# Side-chain swaps in a nanobody against a DNA gyrase/topoisomerase IV subunit A-like protein

The target is a DNA gyrase/topoisomerase IV subunit A-like protein from Nocardioides aurantiacus.

Target sequence: MAMASNDDGEQIWAKQERLTLLDALIAATSRRDEVFAVLSRSEDPERAVSELRQLLSIEEIPARAIVDLQLRRFTSGERQKLADMRAELLSELD

Starting nanobody, numbered sequentially along the chain: EVQLVESGGGVVQPGGSLRLSCVASRIDFSFTSYAWYRQTPGNQRDWLATISVSGRTRYADSVKGRFTVSRDNAKNTVYLQMNSLRPEDTALYYCRDYDSEYWGQGTLVTVSS

The two are predicted to dock like this:
Amino acid sequence: MAMASNDDGEQIWAKQERLTLLDALIAATSRRDEVFAVLSRSEDPERAVSELRQLLSIEEIPARAIVDLQLRRFTSGERQKLADMRAELLSELD
Amino acid sequence: EVQLVESGGGVVQPGGSLRLSCVASRIDFSFTSYAWYRQTPGNQRDWLATISVSGRTRYADSVKGRFTVSRDNAKNTVYLQMNSLRPEDTALYYCRDYDSEYWGQGTLVTVSS
């Protein structure tokens, strides 16, 4: 029998939002030389956010998350954790 | 281990306001979406509002325009601002972590004159 759909739809929506963020972080940590070049030449964090949006073709909120990343997220193990989280999330959305 | 602690409940008059807090521990708060639910005795928990990892929000029709969900990633905290409270808003309020099966203990809101 049919279930209440609002809770299921909210979980799917939240997972899709998380996937968008993970894709942006994976792109940023993959293209780290380009990201740090943007950061190095930017006068302030707001300018960096604007440039990262164009560099990575992403919206503002993922771009702010990139500016706020801890440097440890760029290590190979942490990048693998992001990839693993993405793979698991995709399997949950099947 | 993830723990969620709601607070800020209390007794208010109809038309009043309250702000609920949900403090999350031992999780990567920035990568997690949160939601608020409420429950009256003998009933299932009802979804009220969701805030995604990106800060986007959605609301149930029954609370849209009156309730606002927000998050402060620096404090690992999710908030629910409740305005224009009605007696039917009386319930136990819970926050939920969408990346796990954990719920908080709940905080009681009573709206009565």
């Amino acid at each position: 029998m049919a279930m209440a759909s609002n809770d299921d739809g909210e979980q799917i929506w939240a997972k899709q939002e998380r996937l968008t963020l993970l894709d942006a972080l994976i792109a940023a940590t993959s293209r780290r030389d380009e990201v740090f070049a943007v950061l190095s030449r930017s006068e302030d964090p707001e300018r960096a956010v604007s440039e990262l949006r164009q560099l990575l073709s992403i919206e503002e909120i993922p771009a702010r998350a990139i500016v706020d990343l801890q440097l440890r997220r760029f290590t190979s193990g942490e990048r693998q954790k992001l990839a693993d989280m993405r793979a698991e999330l995709l399997s949950e959305l099947d | 281990e993830v723990q969620l602690v709601e607070s800020g409940g209390g007794v208010v008059q109809p038309g009043g306001s309250l702000r609920l807090s949900c403090v999350a521990s031992r999780i990567d708060f920035s990568f997690t979406s949160y939601a608020w639910y409420r429950q009256t005795p003998g009933n299932q928990r009802d979804w009220l509002a969701t805030i995604s990892v990106s800060g986007r929000t959605r609301y149930a029709d029954s609370v849209k325009g009156r309730f606002t969900v927000s998050r402060d990633n620096a404090k690992n905290t999710v908030y629910l601002q409740m305005n224009s409270l009605r007696p039917e808003d009386t319930a136990l309020y819970y926050c939920r972590d969408y990346d796990s099966e954990y719920w908080g203990q709940g905080t009681l809101v009573t709206v009565s004159s």

Every structure and binding effect described here comes from computer prediction rather than laboratory measurement.

## 1. F31V + S54D

Does F31V + S54D damage binding?

Prediction: It does; binding suffers. In the starting binder, CDR1's Phe31 rests on target Leu21, Leu25, Arg73 and Met85, while CDR2's Ser54 hydrogen-bonds to target Glu17. The candidate has no reliable placement. Valine may underfill the greasy patch, or aspartate may repel Glu17. The starting design remains the running best.

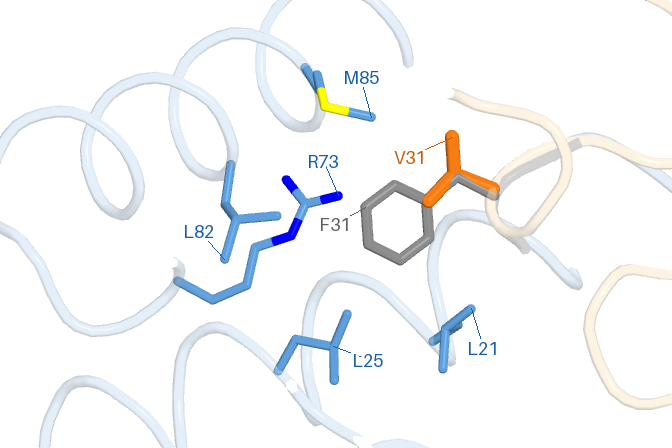
F31V overlaid on the earlier pose near target Leu21, Leu25 and Met85, with the old side chain gray, the new orange and target residues blue. Each close-up shows one of several predicted models, with close polar atoms joined by dashes; the text goes by what most predictions agree on, which may be fewer bonds.

## 2. S30L + T50Y

Does S30L + T50Y favour or disfavour binding?

Prediction: It does neither appreciably. Binder position 30, in CDR1, only grazes target Leu21 either way. In CDR2, Tyr50 trades threonine's hydrogen bond to target Glu10 for packing against Glu10, Trp13 and Ala14. The binder shifts, and its Arg96 loses a salt bridge to target Asp7. Gains and losses may cancel, and neither swap is kept.

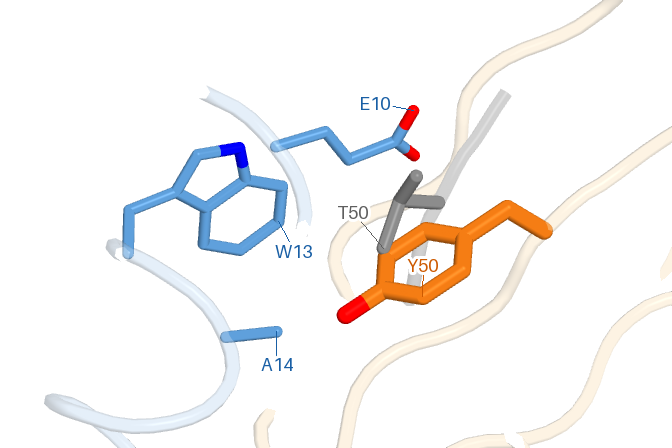
T50Y beside target Glu10, Trp13 and Ala14.

## 3. V53W + S54L

Should we prioritize V53W + S54L?

Prediction: Yes; binding rises. In CDR2, Trp53 retains only Leu21 of valine's target partners, Glu17, Arg18 and Leu21. Leu54 gives up serine's hydrogen bond but nestles against target Thr20, Leu21, Ile61 and Pro62. That largely nonpolar surface plausibly suits leucine, although the swaps are not tested separately. This becomes the running best.

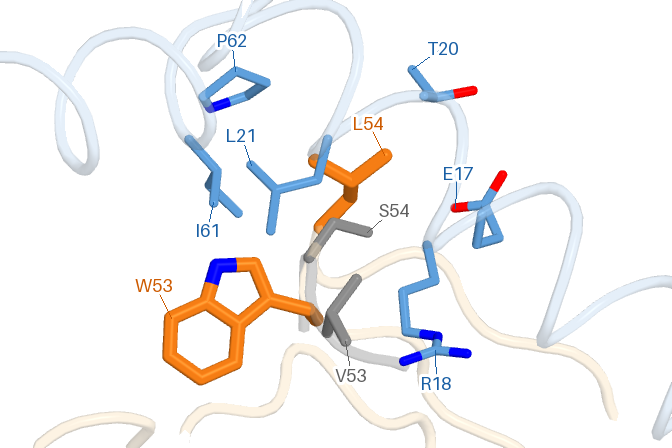
V53W and S54L near target Glu17, Leu21, Ile61 and Pro62.

## 4. Y98D + D99N

What is the binding outcome of Y98D + D99N?

Prediction: Severely impaired binding. In the running best, CDR3's Tyr98 lies along target Glu10, Gln11 and Ala14, and its neighbour Asp99 forms a salt bridge with target Arg18. The swaps remove both the ring and the charge at 99, and no convincing pose emerges. Either loss could matter, and we discard the pair.

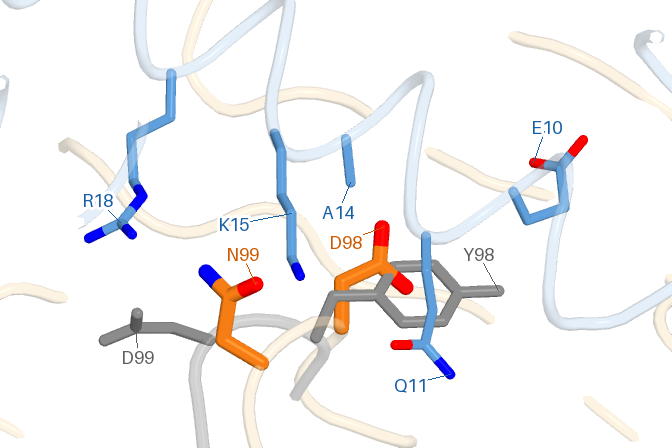
Y98D and D99N overlaid on the earlier pose near target Glu10, Ala14 and Arg18.

## 5. F31T + Y98D

Is F31T + Y98D harmful to binding?

Prediction: It is; binding suffers badly. Binder Phe31 covers target Arg18, Leu21, Leu22, Leu25 and Met85, a mostly hydrophobic surface that small, polar threonine probably fills poorly. The candidate's position is uncertain, and because Tyr98 also goes, we cannot divide the blame. The running best stands.

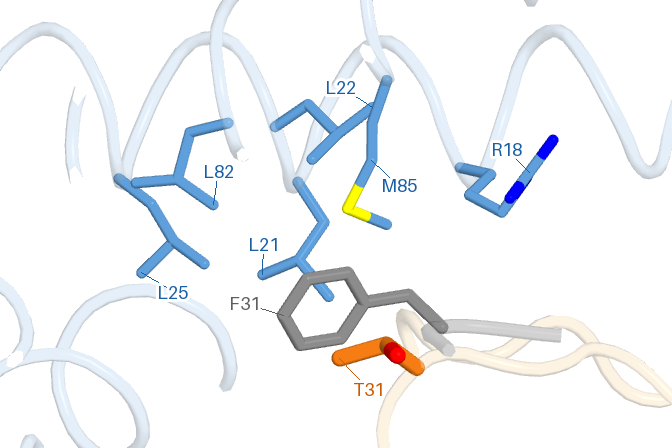
F31T overlaid on the earlier pose near target Leu21, Leu22, Leu25 and Met85.

## 6. R56G + D99E

Does R56G + D99E help or hinder binding?

Prediction: It hinders binding greatly, leaving no dependable pose. CDR2's Arg56 leans on target Trp13 and pairs with target Glu17 and Glu59, which glycine cannot do. Glutamate at binder position 99 preserves the charge facing target Arg18, but its extra length may spoil the geometry. Neither swap carries forward.

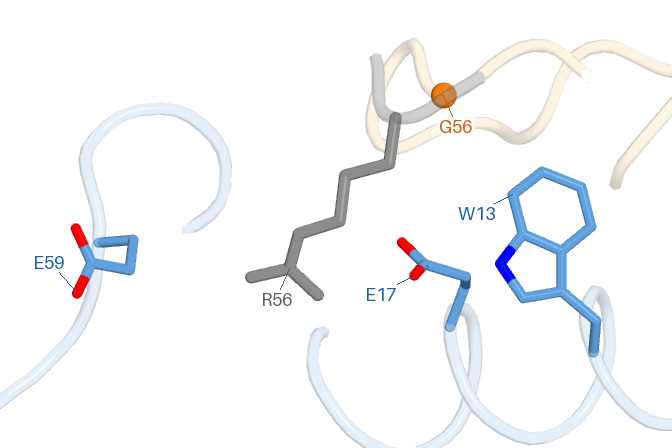
R56G near target Trp13, Glu17 and Glu59.

## 7. W53A + Y98D

Does W53A + Y98D deserve priority?

Prediction: Yes; binding rises sharply. Binder Ala53 touches target Arg18, whereas tryptophan touched Leu21. Binder Asp98 leaves tyrosine's site, packs against target Lys15, hydrogen-bonds to it through the backbone and forms a salt bridge with Arg18. Binder Arg96 loses its bridge to target Asp7.

Why does Y98D fare differently here? This time Phe31 and Asp99 remain, and the smaller residue at 53 may give Arg18 room. The credit belongs to the pair, which enters the running best.

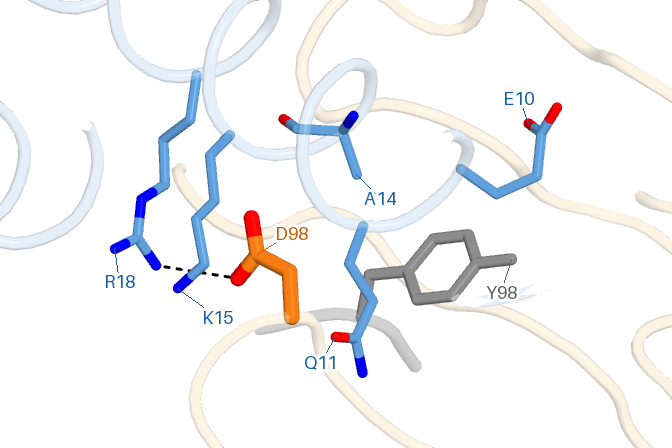
Y98D near target Ala14, Lys15 and Arg18.

## 8. F31L + T50I

How does binding fare with F31L + T50I?

Prediction: Improved binding. Binder Leu31 keeps phenylalanine's target contacts with Arg73 and Met85, exchanges Leu25 and Leu82 for Leu21, and makes a backbone hydrogen bond to Arg18. Binder Ile50 adds target Glu10 to threonine's contact with Trp13. Elsewhere, binder Ile27 gains a backbone hydrogen bond to target Arg72, and framework Tyr37 and Arg45 meet target Ala4. The aliphatic pair may seat the binder better, and both join the running best.

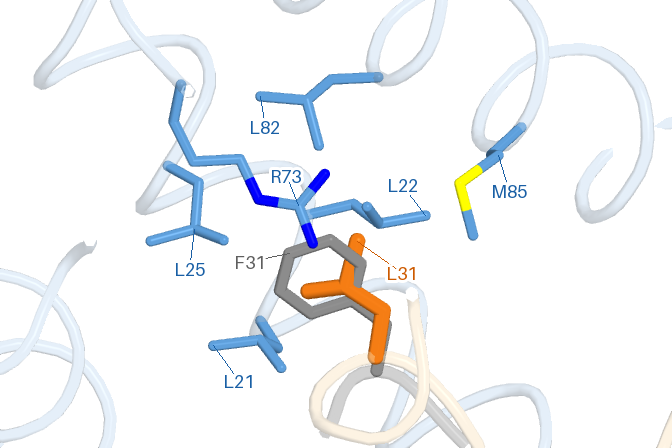
F31L among target Leu21, Leu25, Arg73 and Met85.

## 9. L31F + D98W

Does L31F + D98W weaken binding?

Prediction: It does, drastically. Binder Phe31 again packs on target Leu25 and Leu82, while Trp98 lies along target Glu10, Gln11 and Ala14, forfeiting aspartate's salt bridge to Arg18. The binder's Ile27 hydrogen bond and some framework packing disappear too. Since phenylalanine served in earlier running bests, the lost charge is a reasonable but unproven suspect. We keep neither swap.

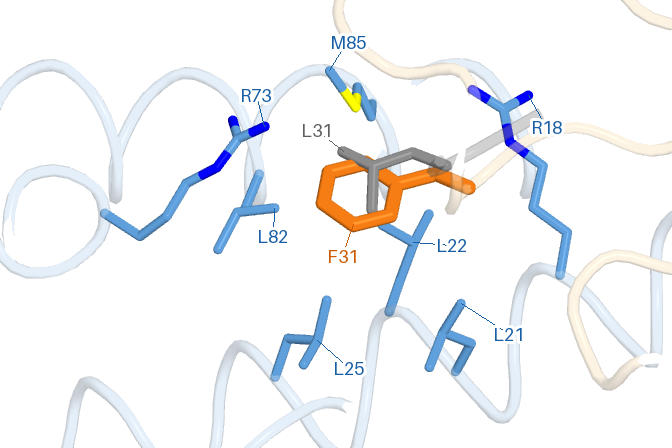
L31F near target Leu22, Leu25, Leu82 and Met85.

## 10. L54Y + D99W

Is L54Y + D99W favourable or unfavourable for binding?

Prediction: Strongly unfavourable. Binder Tyr54 holds target Glu17 and Ile61 but loses leucine's contacts with Thr20, Leu21 and Pro62. Binder Trp99 abandons the salt bridge to target Arg18 for Leu22, Leu25, Leu82 and Met85. The pose moves, and CDR1's backbone hydrogen bonds to target Arg18 and Arg72 break. The new packing apparently cannot compensate, so the running best holds.

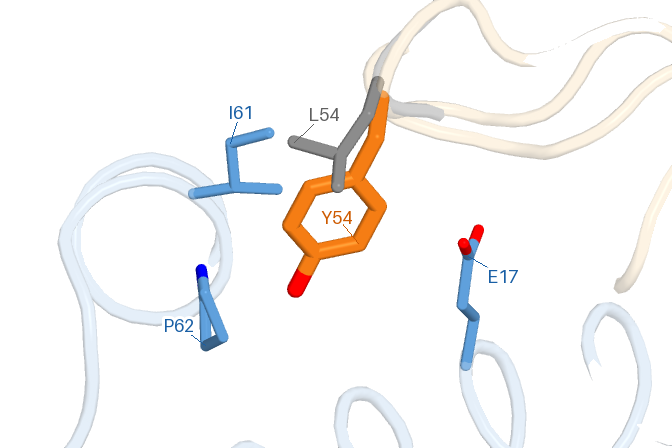
L54Y near target Glu17, Ile61 and Pro62, with the old binder overlaid on the new pose.

## 11. I27W + R56W

Should I27W + R56W be high on our list to make?

Prediction: No; binding falls steeply, with no trustworthy pose. CDR1's Ile27 packs against target Arg72, where tryptophan might be too bulky. At binder position 56, tryptophan could conceivably stack on target Trp13, but it cannot replace arginine's salt bridge to Glu17. Both swaps are dropped.

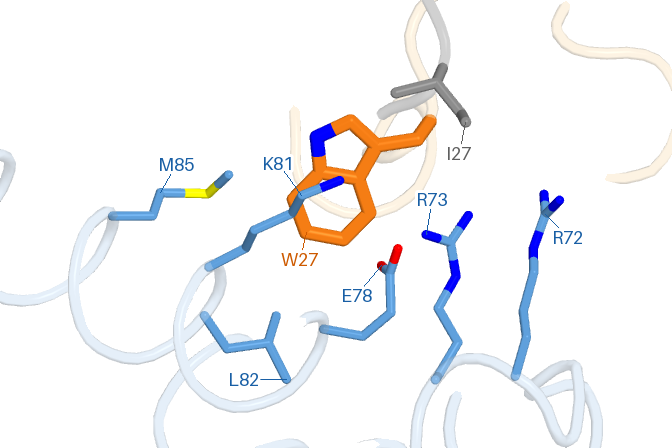
I27W near target Arg72, Arg73 and Glu78.

## 12. L54Y + R58L

What happens to binding with L54Y + R58L?

Prediction: Greatly impaired binding. This time binder Tyr54 retains most of leucine's partners and adds a backbone hydrogen bond to target Glu17. CDR2's Leu58, however, makes no lasting contact, whereas arginine rested on target Trp13. The binder shifts, and its Leu31 leaves target Arg73 and Met85. A good local fit seemingly cannot offset these wider losses, and the running best stays.

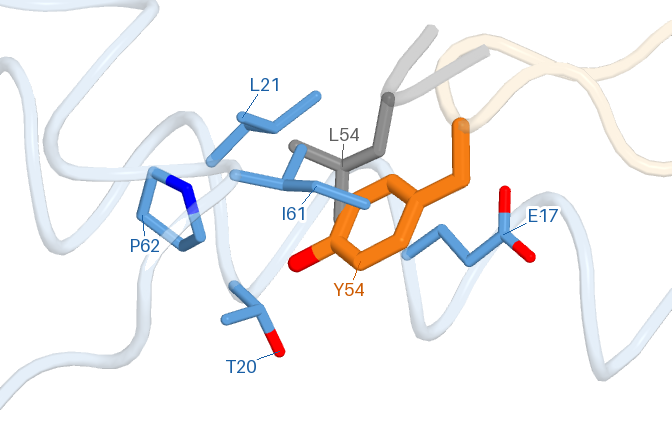
L54Y near target Glu17, Leu21, Ile61 and Pro62.

## 13. D28Q + T32A

Does D28Q + T32A cost us binding?

Prediction: It does; binding suffers. In CDR1, Asp28 forms a salt bridge with target Arg73 while sitting near the like-charged Glu78. Glutamine relieves that repulsion but offers Arg73 only a hydrogen bond. Binder position 32 merely brushes target Arg18 before and after, and Ile27 loses its hydrogen bond to target Arg72. The salt bridge may be worth the repulsion, and we pass on this candidate.

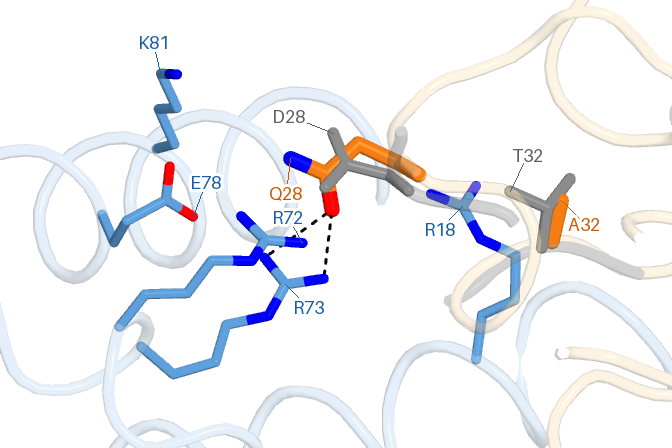
D28Q and T32A near target Arg18, Arg73 and Glu78.

## 14. R58W + D98W

Does R58W + D98W work for or against binding?

Prediction: Heavily against it. A bulky ring replaces binder Arg58 beside target Trp13, and another removes Asp98's salt bridge to target Arg18. With no credible pose, we can only suspect crowding or lost charge pairing. The running best is unchanged.

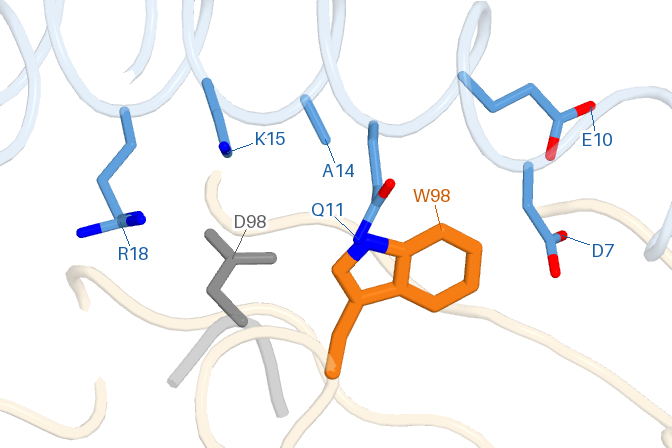
D98W near target Gln11, Ala14, Lys15 and Arg18.

## 15. R58V + D99W

Would we prioritize R58V + D99W?

Prediction: No; binding plummets, and the complex cannot be placed reliably. Valine may be too short to reach target Trp13 as binder Arg58 does, and tryptophan cannot supply the charge that binder Asp99 presents to target Arg18. Neither swap is adopted.

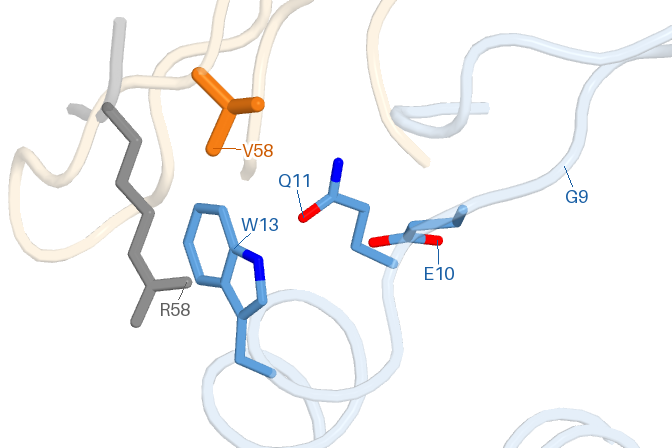
R58V near target Glu10 and Trp13.

## 16. A53I + D99N

How would we characterise binding after A53I + D99N?

Prediction: Badly impaired, with the pose unresolved. Isoleucine adds bulk where binder Ala53 meets target Arg18, and asparagine neutralizes binder Asp99, which pairs with that same arginine. Earlier running bests accommodate valine and tryptophan at 53, so bulk alone is a doubtful explanation. We set the pair aside.

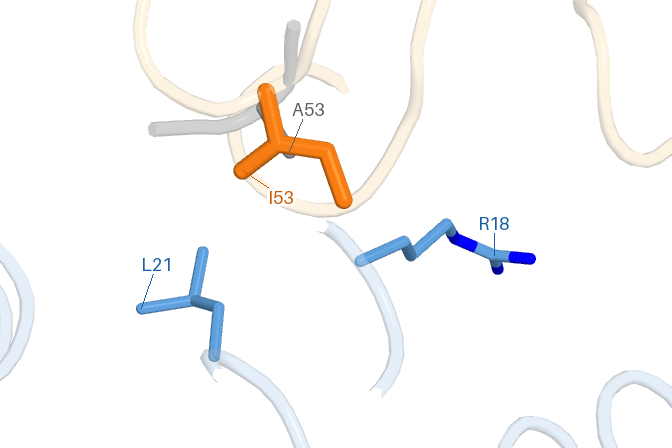
A53I near target Arg18 and Leu21.

## 17. I27Y + L54N

Does I27Y + L54N damage binding?

Prediction: It does, severely. Binder Tyr27 trades isoleucine's backbone hydrogen bond to target Arg72 for hydrogen bonds to Arg73 and Glu78. Binder Asn54 hydrogen-bonds to target Glu17 but lets go of Thr20, Leu21 and Pro62, and framework Arg45 detaches from target Ala4 and Ser5. The new polar contacts apparently do not repay the lost packing, so neither swap is retained.

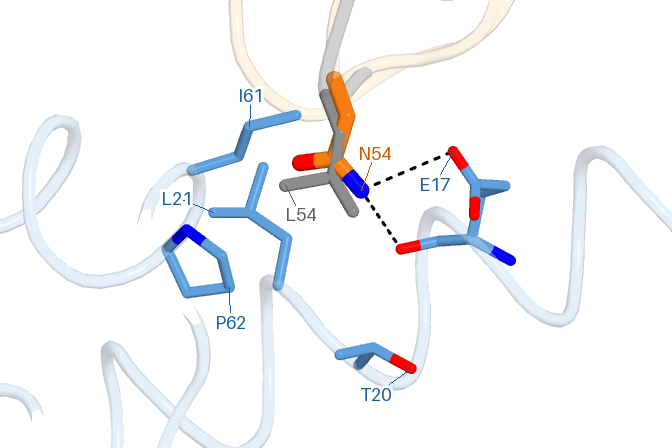
L54N near target Glu17, Thr20, Leu21, Ile61 and Pro62.

## What this target wants from a binder

The overall best is candidate 8, which differs from the start by F31L + T50I + V53A + S54L + Y98D. It is predicted to bind far better, with a confidently modelled interface.

Final sequence: EVQLVESGGGVVQPGGSLRLSCVASRIDFSLTSYAWYRQTPGNQRDWLAIISALGRTRYADSVKGRFTVSRDNAKNTVYLQMNSLRPEDTALYYCRDDDSEYWGQGTLVTVSS

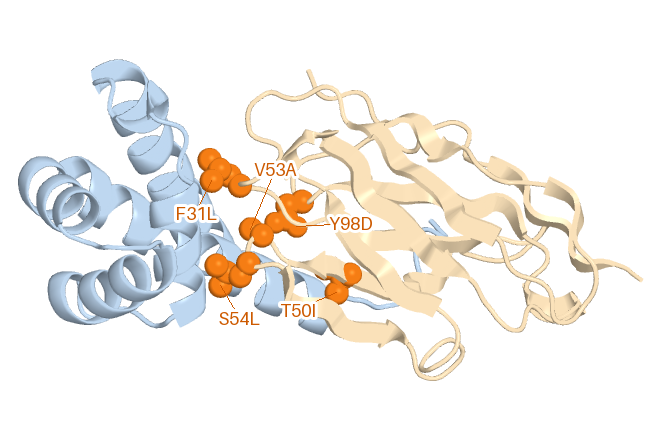
The final complex, with the target pale blue, the binder pale orange and the side chains changed from the start as orange spheres.

The predictions favour charges that complement the target's helices, though swaps always come in pairs and individual roles remain inferences. Binder Asp98 and Asp99 pair with target Arg18, Asp28 with target Arg73, and Arg56 with target Glu17.

They also favour moderately sized hydrophobic side chains on the binder: Leu31 against target Leu21 and Met85, Leu54 against Leu21, Ile61 and Pro62, Ile50 against Trp13, and Ile27 against Arg72. Small Ala53 sits beside target Arg18, and long Arg58 reaches Trp13. The nanobody's framework adds contacts with the target's N-terminal loop.

The predictions argue against replacing binder Asp99, Arg56 or Arg58, since every candidate that does so fares far worse. They also discourage valine or threonine at 31, polar or aromatic replacements for Leu54, aromatic rings at 27, and tryptophan in place of the aspartates that hold target Arg18.